Side-chain substitutions in a minibinder against a tRNA-splicing endonuclease

This site on the tRNA-splicing endonuclease of Sulfolobus acidocaldarius posed a mixed chemical problem: a strand edge with backbone groups available for hydrogen bonding, a hydrophobic patch beside it, and a rim bearing both positive and negative charges. A 71-residue minibinder met that surface with a strand, a helix and its C-terminal tail.

Target sequence: MIQGEILGDKVLINDVEKAKEIYKLGYYGKPLDITKPKSPEDIKKPLILSLIEALYLSKKKIIEVIRDGKVIDDALLYKIGMENIPRFELLYTVYEDLREKKFVVRSGMKYGADFAIYTVAPGLEHAPYLVIAIDEEQEISPNEILGFGRVSHSTRKNLILSIVNQRNRSIRYIMFKWLKL

Starting binder: MKTLFFEIKLENGQTIVVDVTQNDEGKYHLTLDVRDADGPYRVEVDAGNDESKHAEALLRILAPAAGLKLR

Computed backbone of the complex, before any changes:
């Protein structure tokens, strides 16, 4: 099993050959040089995983997470995520669902979103989609709804609003598709 | 002149096309073209300088259809 070491709010895959294996599986993580490689063969540095990525891979039994020489189980890793990542439970629920649906899931932070995802489905909608997650119990103001449309329009990317029922972990998706003038 | 133009698409196939324009006096006009199970219909709102009226009109249609909670 591939080992990752916790370093603050990240997990390091120090073995470069194992880093290539993980990246090949689904474009998880980022190389230490913080560049976006074009292929797994371009991985020449250790790989940095977010806590969300690490928890997912640990639950899939692809990696085991180590802290101070000891394996951290999934429950503890989840708790560490909740302590270090705002909205961790909400974000992980959406991340897991999107990965189970076979999307490549990357950070959406540079676009003002929670995730940026890519599809491999033959539906020809392979351009990146932005994803924002909200709790079903969250009250939505009029300005927030128009705001989602504005993010889609200003980035020229389709935006998926993910509405999570955290009690049963079900998710509904609403797409905001920007239109050209 | 259009200032905002996008489509909202729900899992049940319902769509809402949102079209916001602003005239030379700075007044806003909203058009919502809704397609649901009962067929297409249009809602139009003159909001003057108050963009929040647009957002309220959209939210009134979207919230029941999408199961969102209103503030």
């Amino acid at each position: 099993m591939i080992q990752g070491e916790i370093l603050g709010d990240k997990v390091l895959i120090n073995d470069v050959e194992k880093a290539k294996e993980i990246y090949k599986l689904g474009y998880y993580g980022k190389p230490l040089d913080i560049t976006k490689p074009k292929s797994p063969e371009d991985i020449k540095k250790p790989l940095i995983l977010s806590l969300i990525e690490a928890l997912y891979l640990s639950k899939k039994k692809i990696i085991e997470v180590i802290r101070d020489g000891k394996v951290i189980d999934d429950a503890l890793l989840y708790k560490i995520g909740m302590e270090n990542i705002p909205r961790f439970e909400l974000l992980y629920t959406v991340y897991e669902d999107l990965r189970e649906k076979k999307f490549v899931v990357r950070s959406g932070m540079k676009y003002g979103a929670d995730f940026a995802i890519y599809t491999v489905a033959p539906g020809l909608e392979h351009a990146p989609y932005l994803v924002i997650a909200i709790d079903e119990e969250q009250e939505i103001s009029p300005n927030e709804i128009l705001g989602f449309g504005r993010v889609s329009h200003s980035t020229r990317k389709n935006l998926i609003l993910s509405i999570v029922n955290q009690r049963n972990r079900s998710i509904r998706y609403i797409m905001f598709k920007w239109l050209k003038l | 002149m259009k200032t905002l133009f996008f489509e909202i698409k729900l899992e049940n196939g319902q769509t809402i096309v949102v079209d916001v324009t602003q005239n030379d006096e700075g007044k806003y006009h909203l058009t919502l073209d809704v397609r649901d199970a009962d067929g297409p219909y249009r809602v139009e709102v003159d909001a003057g300088n108050d963009e929040s009226k647009h957002a309220e009109a959209l939210l009134r249609i979207l919230a029941p259809a999408a199961g969102l909670k209103l503030r």

All structures and effects on binding were computed rather than measured, each outcome reflecting how a structure prediction model judged the interface. Each mutant was made from and compared with the baseline, the best design up to that point. Residues numbered above 71 belong to the target, and the others named here belong to the binder.

The first mutant combined Lys2Arg, Leu4Glu and Lys9Glu on the binder's strand. Lys2 had rested against the target's Leu181 and Leu4 against Arg150 and His153, while Lys9 shared a backbone hydrogen bond with Met175. Predicted binding was essentially unchanged, so the starting design remained the baseline. Glu4 formed a salt bridge with Arg150 and Glu9 another with Lys177, but Phe5 lost its backbone bond to Leu179, which may have offset any gain.

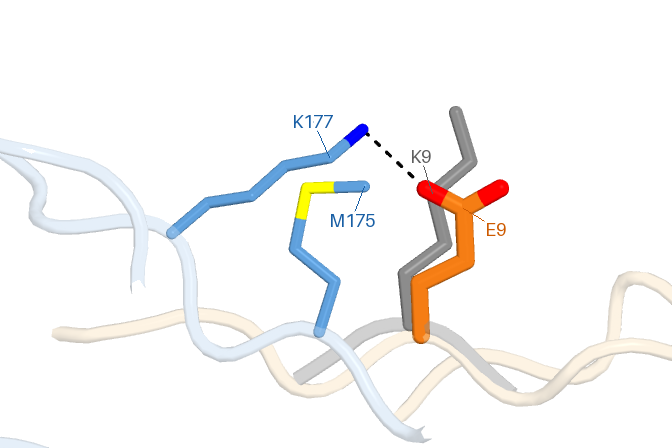
Lys9Glu beside target Met175 and Lys177, with the old side chain in gray, the new one in orange and target residues in blue. Dashes in these pictures mark polar contacts in a single prediction; some don't hold up in repeat predictions, and the text doesn't count them.

Phe6Leu, Glu56Tyr and Lys69Arg came next. Phe6 had touched Gly149 and Phe176, Glu56 had lain against Pro142, and Lys69 had formed a salt bridge with Glu137. The set was predicted to leave binding about the same and was dropped. Leu6 kept only Phe176, Tyr56 stayed on Pro142, and Arg69 moved the salt bridge to Glu139. The replacements apparently did much the same work as the originals.

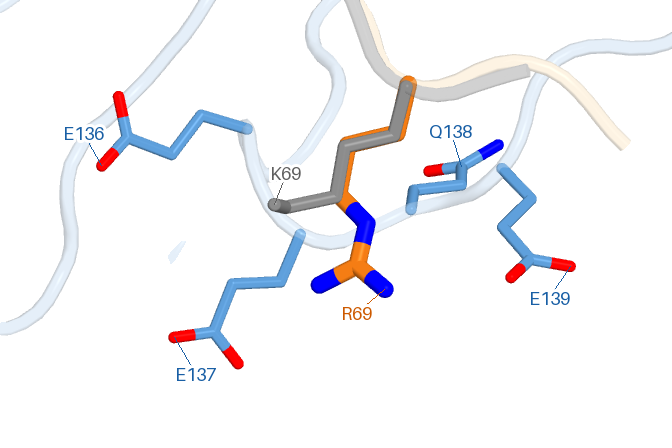
Lys69Arg with target Glu136, Glu137, Gln138 and Glu139.

Another mutant carried Lys2Arg, Phe5Pro and Ala65Ser. Lys2 and Phe5 had both touched Leu181, Phe5 had also paired with Leu179, and Ala65 had no consistent target partner. These substitutions were predicted to diminish binding and were discarded. Arg2 now sat near the target's Arg150, suggesting charge repulsion that had not appeared when Glu4 accompanied it. Proline may also have strained the strand, although it kept a backbone bond to Leu179.

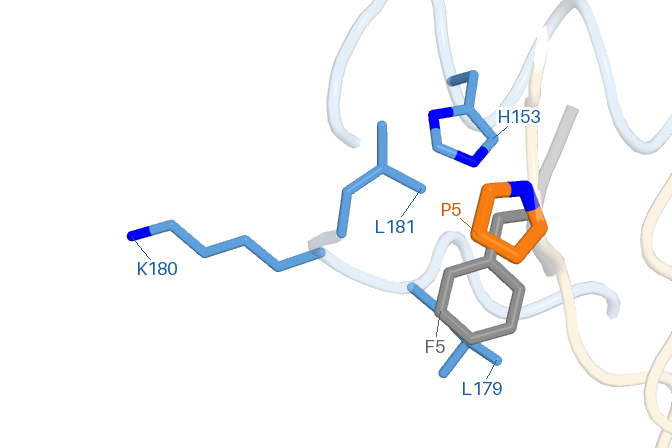
Phe5Pro among target His153, Leu179, Lys180 and Leu181.

Ala55Gln enlarged a helix residue that had sat against Pro142 and Leu146. No appreciable change in binding was predicted, and alanine stayed. Glutamine preserved both contacts and added a hydrogen bond to Asn143, which perhaps only repaid the cost of taking the amide away from water.

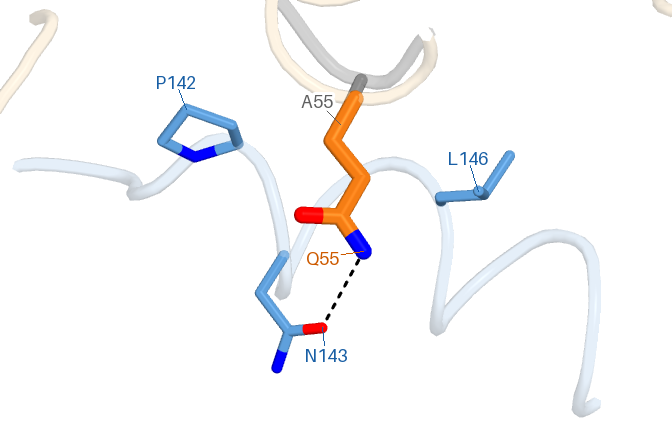
Ala55Gln beside target Pro142, Asn143 and Leu146.

In the tail, Leu70Ile altered a residue that had only grazed Glu139 and Ile140. It was predicted to boost binding, and this mutant became the baseline. Isoleucine made the same marginal contacts, so they did not explain the gain.

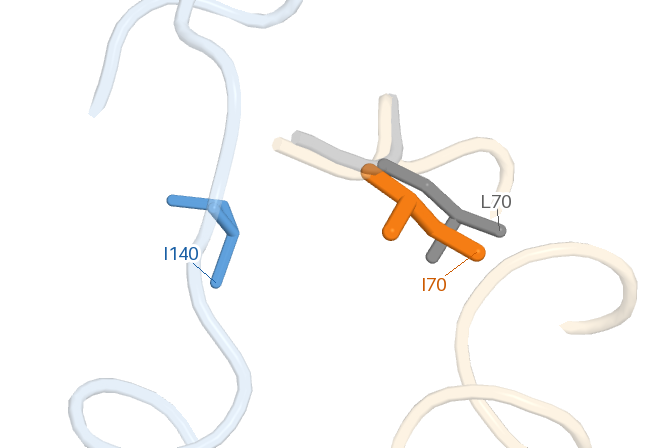
Leu70Ile near target Ile140.

Phe5Ile was then paired with Leu62Val. Phe5 had met Leu179 through both packing and a backbone bond, and Leu62 had reached from the helix to Ile145. Predicted binding held level, and neither was kept. Ile5 touched Leu179 and Leu181 and traded the backbone bond for one to His153, while the shorter Val62 scarcely reached Ile145. Small gains and losses may have balanced.

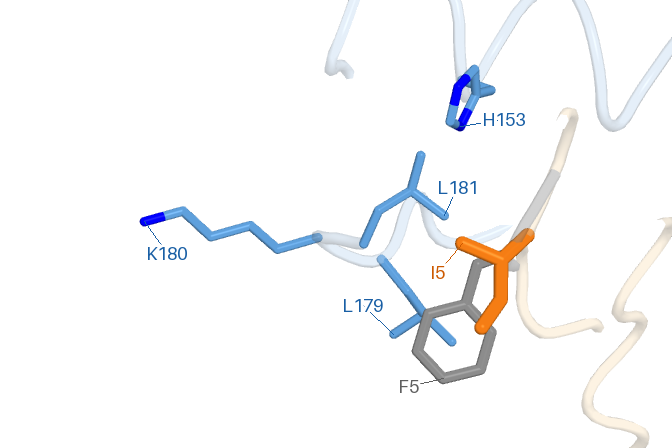
Phe5Ile with target His153, Leu179, Lys180 and Leu181.

Lys2Tyr, Leu4His and Glu11Phe introduced aromatic rings. Lys2 had touched Leu181, and Leu4 had lain against Leu146, Arg150 and His153. Glu11, in the loop after the strand, had contacted Arg172 and Tyr173 and hydrogen-bonded to the latter's backbone. The prediction was for diminished binding, so the baseline stood. Tyr2 kept Leu181, but His4 only brushed its neighbors, and Phe11 stopped packing against Tyr173 despite a backbone bond to it. Looser packing at either position could have been responsible.

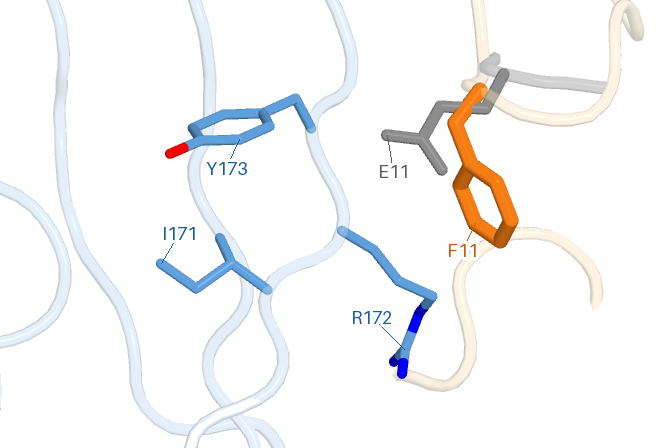
Glu11Phe beside target Ile171, Arg172 and Tyr173.

Glu11Tyr and Ala55Val replaced the same glutamate at Arg172 and Tyr173, along with the alanine facing Pro142 and Leu146. The pair was predicted to diminish binding greatly and was rejected. The binder could not be placed reliably, leaving no new contacts to interpret. An aromatic ring may have suited the region near Arg172 less than an acid did, or beta-branched valine may have disturbed a helix that had tolerated glutamine.

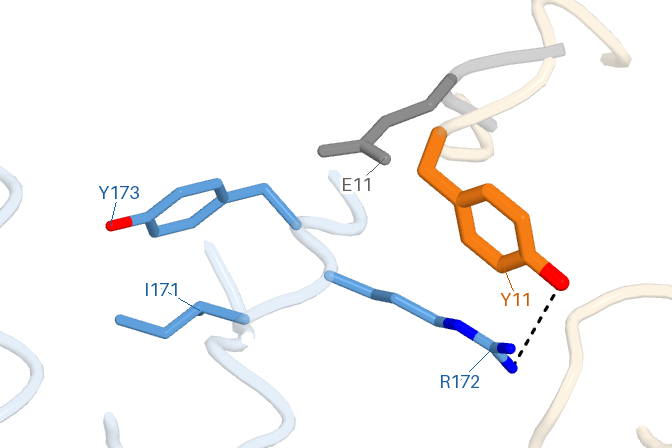
Glu11Tyr with target Ile171, Arg172 and Tyr173.

Leu4Glu, Lys9Ile and Leu59Ala changed strand and helix together. Leu4 had touched Leu146, Arg150 and His153, Lys9 had made only its backbone bond to Met175, and Leu59 had pressed against Ile140, Ser141, Pro142 and Ile145. A large boost in binding was predicted, and all three joined Ile70 in the baseline. Glu4 formed a salt bridge with Arg150, Ile9 added hydrophobic contact with Met175, and Ala59 touched only Pro142. Meanwhile the binder's Ala55 reached Asn143 and its Leu58 reached Leu146, suggesting that a smaller residue at 59 let the helix settle more comfortably. This mutant alone could not apportion the credit.

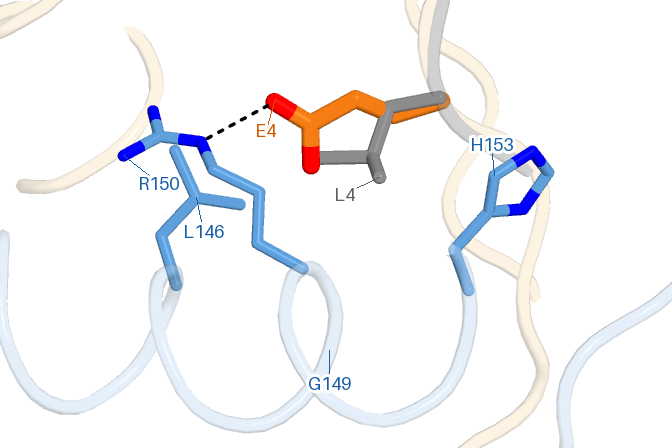
Leu4Glu among target Leu146, Gly149, Arg150 and His153.

Glu4Gln removed the charge that had paired with Arg150. Binding was predicted to stay about the same, and Glu4 was retained. Glutamine lay against Leu146 instead, implying that the salt bridge was either minor or readily replaced by other contacts.

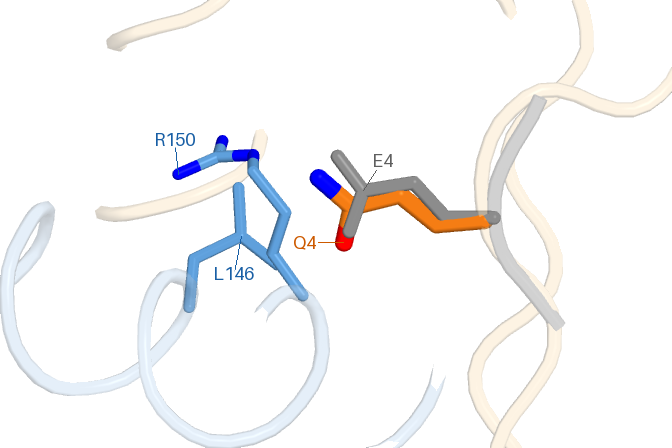
Glu4Gln beside target Leu146 and Arg150.

Arg71Tyr changed the binder's terminal residue, which had lain along Glu139, Ile140 and Ser141 and formed a salt bridge with Glu144. Its predicted effect was negligible, so arginine stayed. Tyrosine lost the salt bridge and a hydrogen bond to the Glu139 backbone, but preserved the packing and the backbone pairing with Ile140. Those shared features probably mattered more than charge.

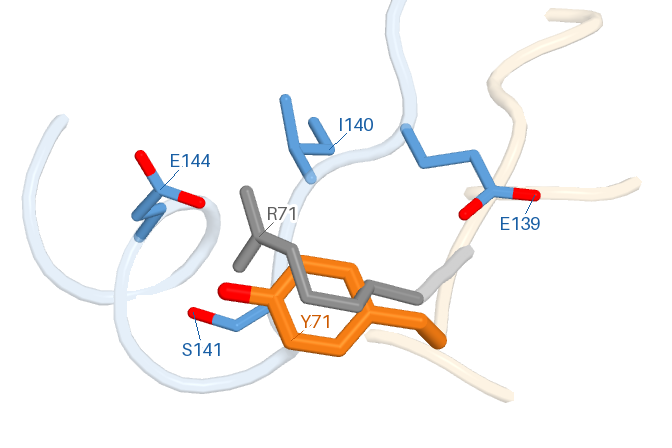
Arg71Tyr with target Glu139, Ile140, Ser141 and Glu144.

Phe5Lys was combined with the reversion Ile70Leu. In this baseline Phe5 had touched Leu179 and Leu181, with backbone bonds to His153 and Leu179, and Ile70 had rested on Pro142. Predicted binding hardly moved, and the baseline was unchanged. Lys5 lost the His153 bond but kept both leucine contacts, plausibly through its long aliphatic stem. Leu70 made only glancing contacts.

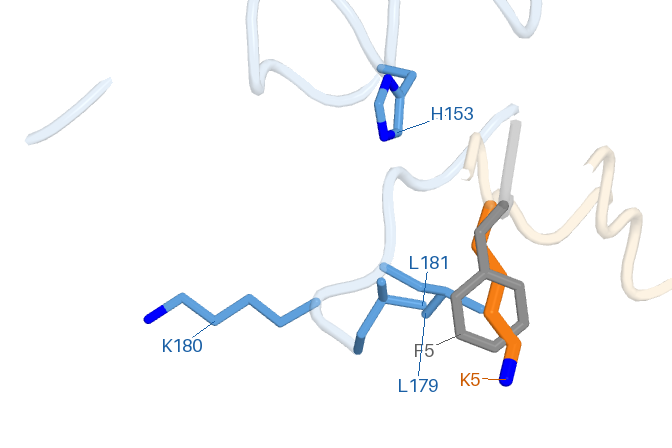
Phe5Lys among target His153, Leu179, Lys180 and Leu181.

Ile9Glu put an acid where isoleucine had lain against Met175. This was predicted to be roughly neutral for binding, and Ile9 remained. Glutamate kept the backbone bond and exchanged the packing for a salt bridge with Lys177. The position seemed able to use either neighbor while the strands stayed paired.

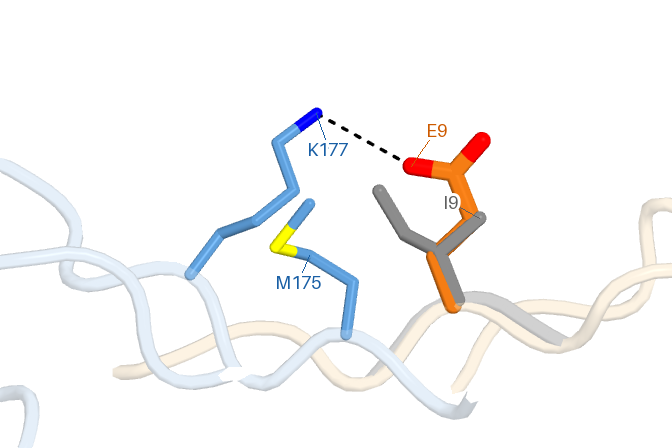
Ile9Glu beside target Met175 and Lys177.

Glu4Ile and Ile70Leu replaced the acid paired with Arg150 and the isoleucine on Pro142. Together they were predicted to boost binding slightly, and both were adopted. Ile4 only skimmed Arg150 and His153, and Leu70 was similarly loose, while the binder's Leu10 gained contact with Ile174. Isoleucine's preference for strands may have helped at position 4, but the contacts gave no clear explanation.

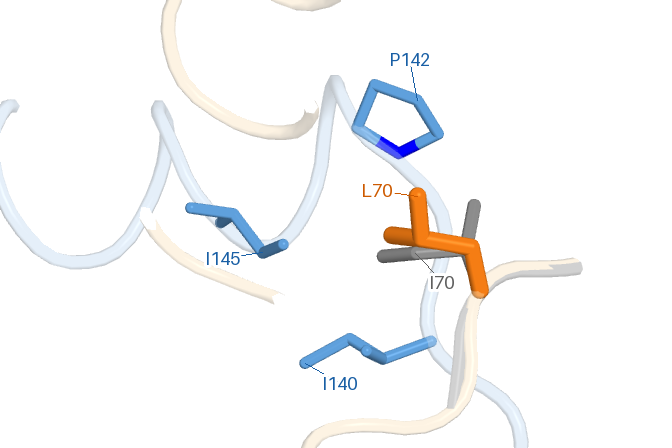
Ile70Leu near target Ile140, Pro142 and Ile145.

That mutant was the best design overall, with a confidently modelled interface and predicted binding far better than the start's. Because position 70 had returned to leucine, its net substitutions were Leu4Ile, Lys9Ile and Leu59Ala.

Final binder: MKTIFFEIILENGQTIVVDVTQNDEGKYHLTLDVRDADGPYRVEVDAGNDESKHAEALARILAPAAGLKLR

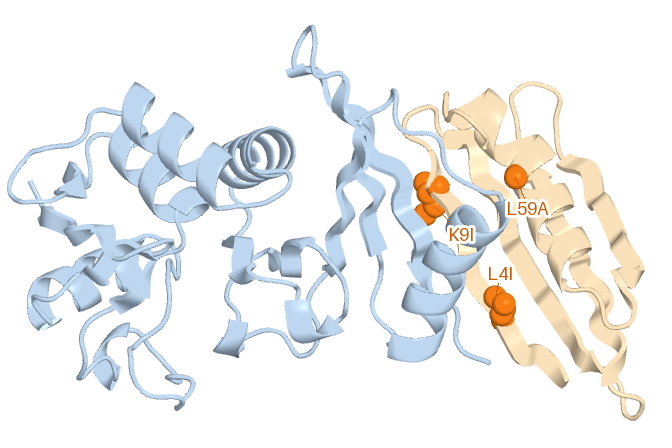
The final complex, with the target in pale blue, the binder in pale orange and side chains that differ from the start as orange spheres.

The predictions favored a binder held by backbone pairing: positions 5, 7 and 9 with the target's Leu179, Lys177 and Met175, and positions 69 and 71 with its Ile140. Side chains at 5, 9, 69 and 71 had some latitude. The hydrophobic patch was covered by nonpolar binder residues, with Phe6 and Ile8 on Phe176, Leu10 and Ala66 on Ile174, and Leu58 and Leu68 on Ile145, although most of these were never varied.

Facing the target's Pro142, the favored designs carried alanine at 55 and 59. Ala59 was a plausible source of the large predicted gain, since Glu4 and Ile9 could each be replaced with little effect, but it was never tested alone. Position 4 accepted aliphatic residues, glutamate or glutamine, and the early advantage of isoleucine at 70 was not evident in later combinations. Extra salt bridges at the rim brought no clear predicted benefit.

The predictions also favored keeping glutamate at 11, beside the target's Arg172 and Tyr173. The features to avoid, each implicated only in combination with other substitutions, were an aromatic ring at 11, valine at 55, histidine at 4, proline in the pairing strand and a positive charge close to the target's Arg150.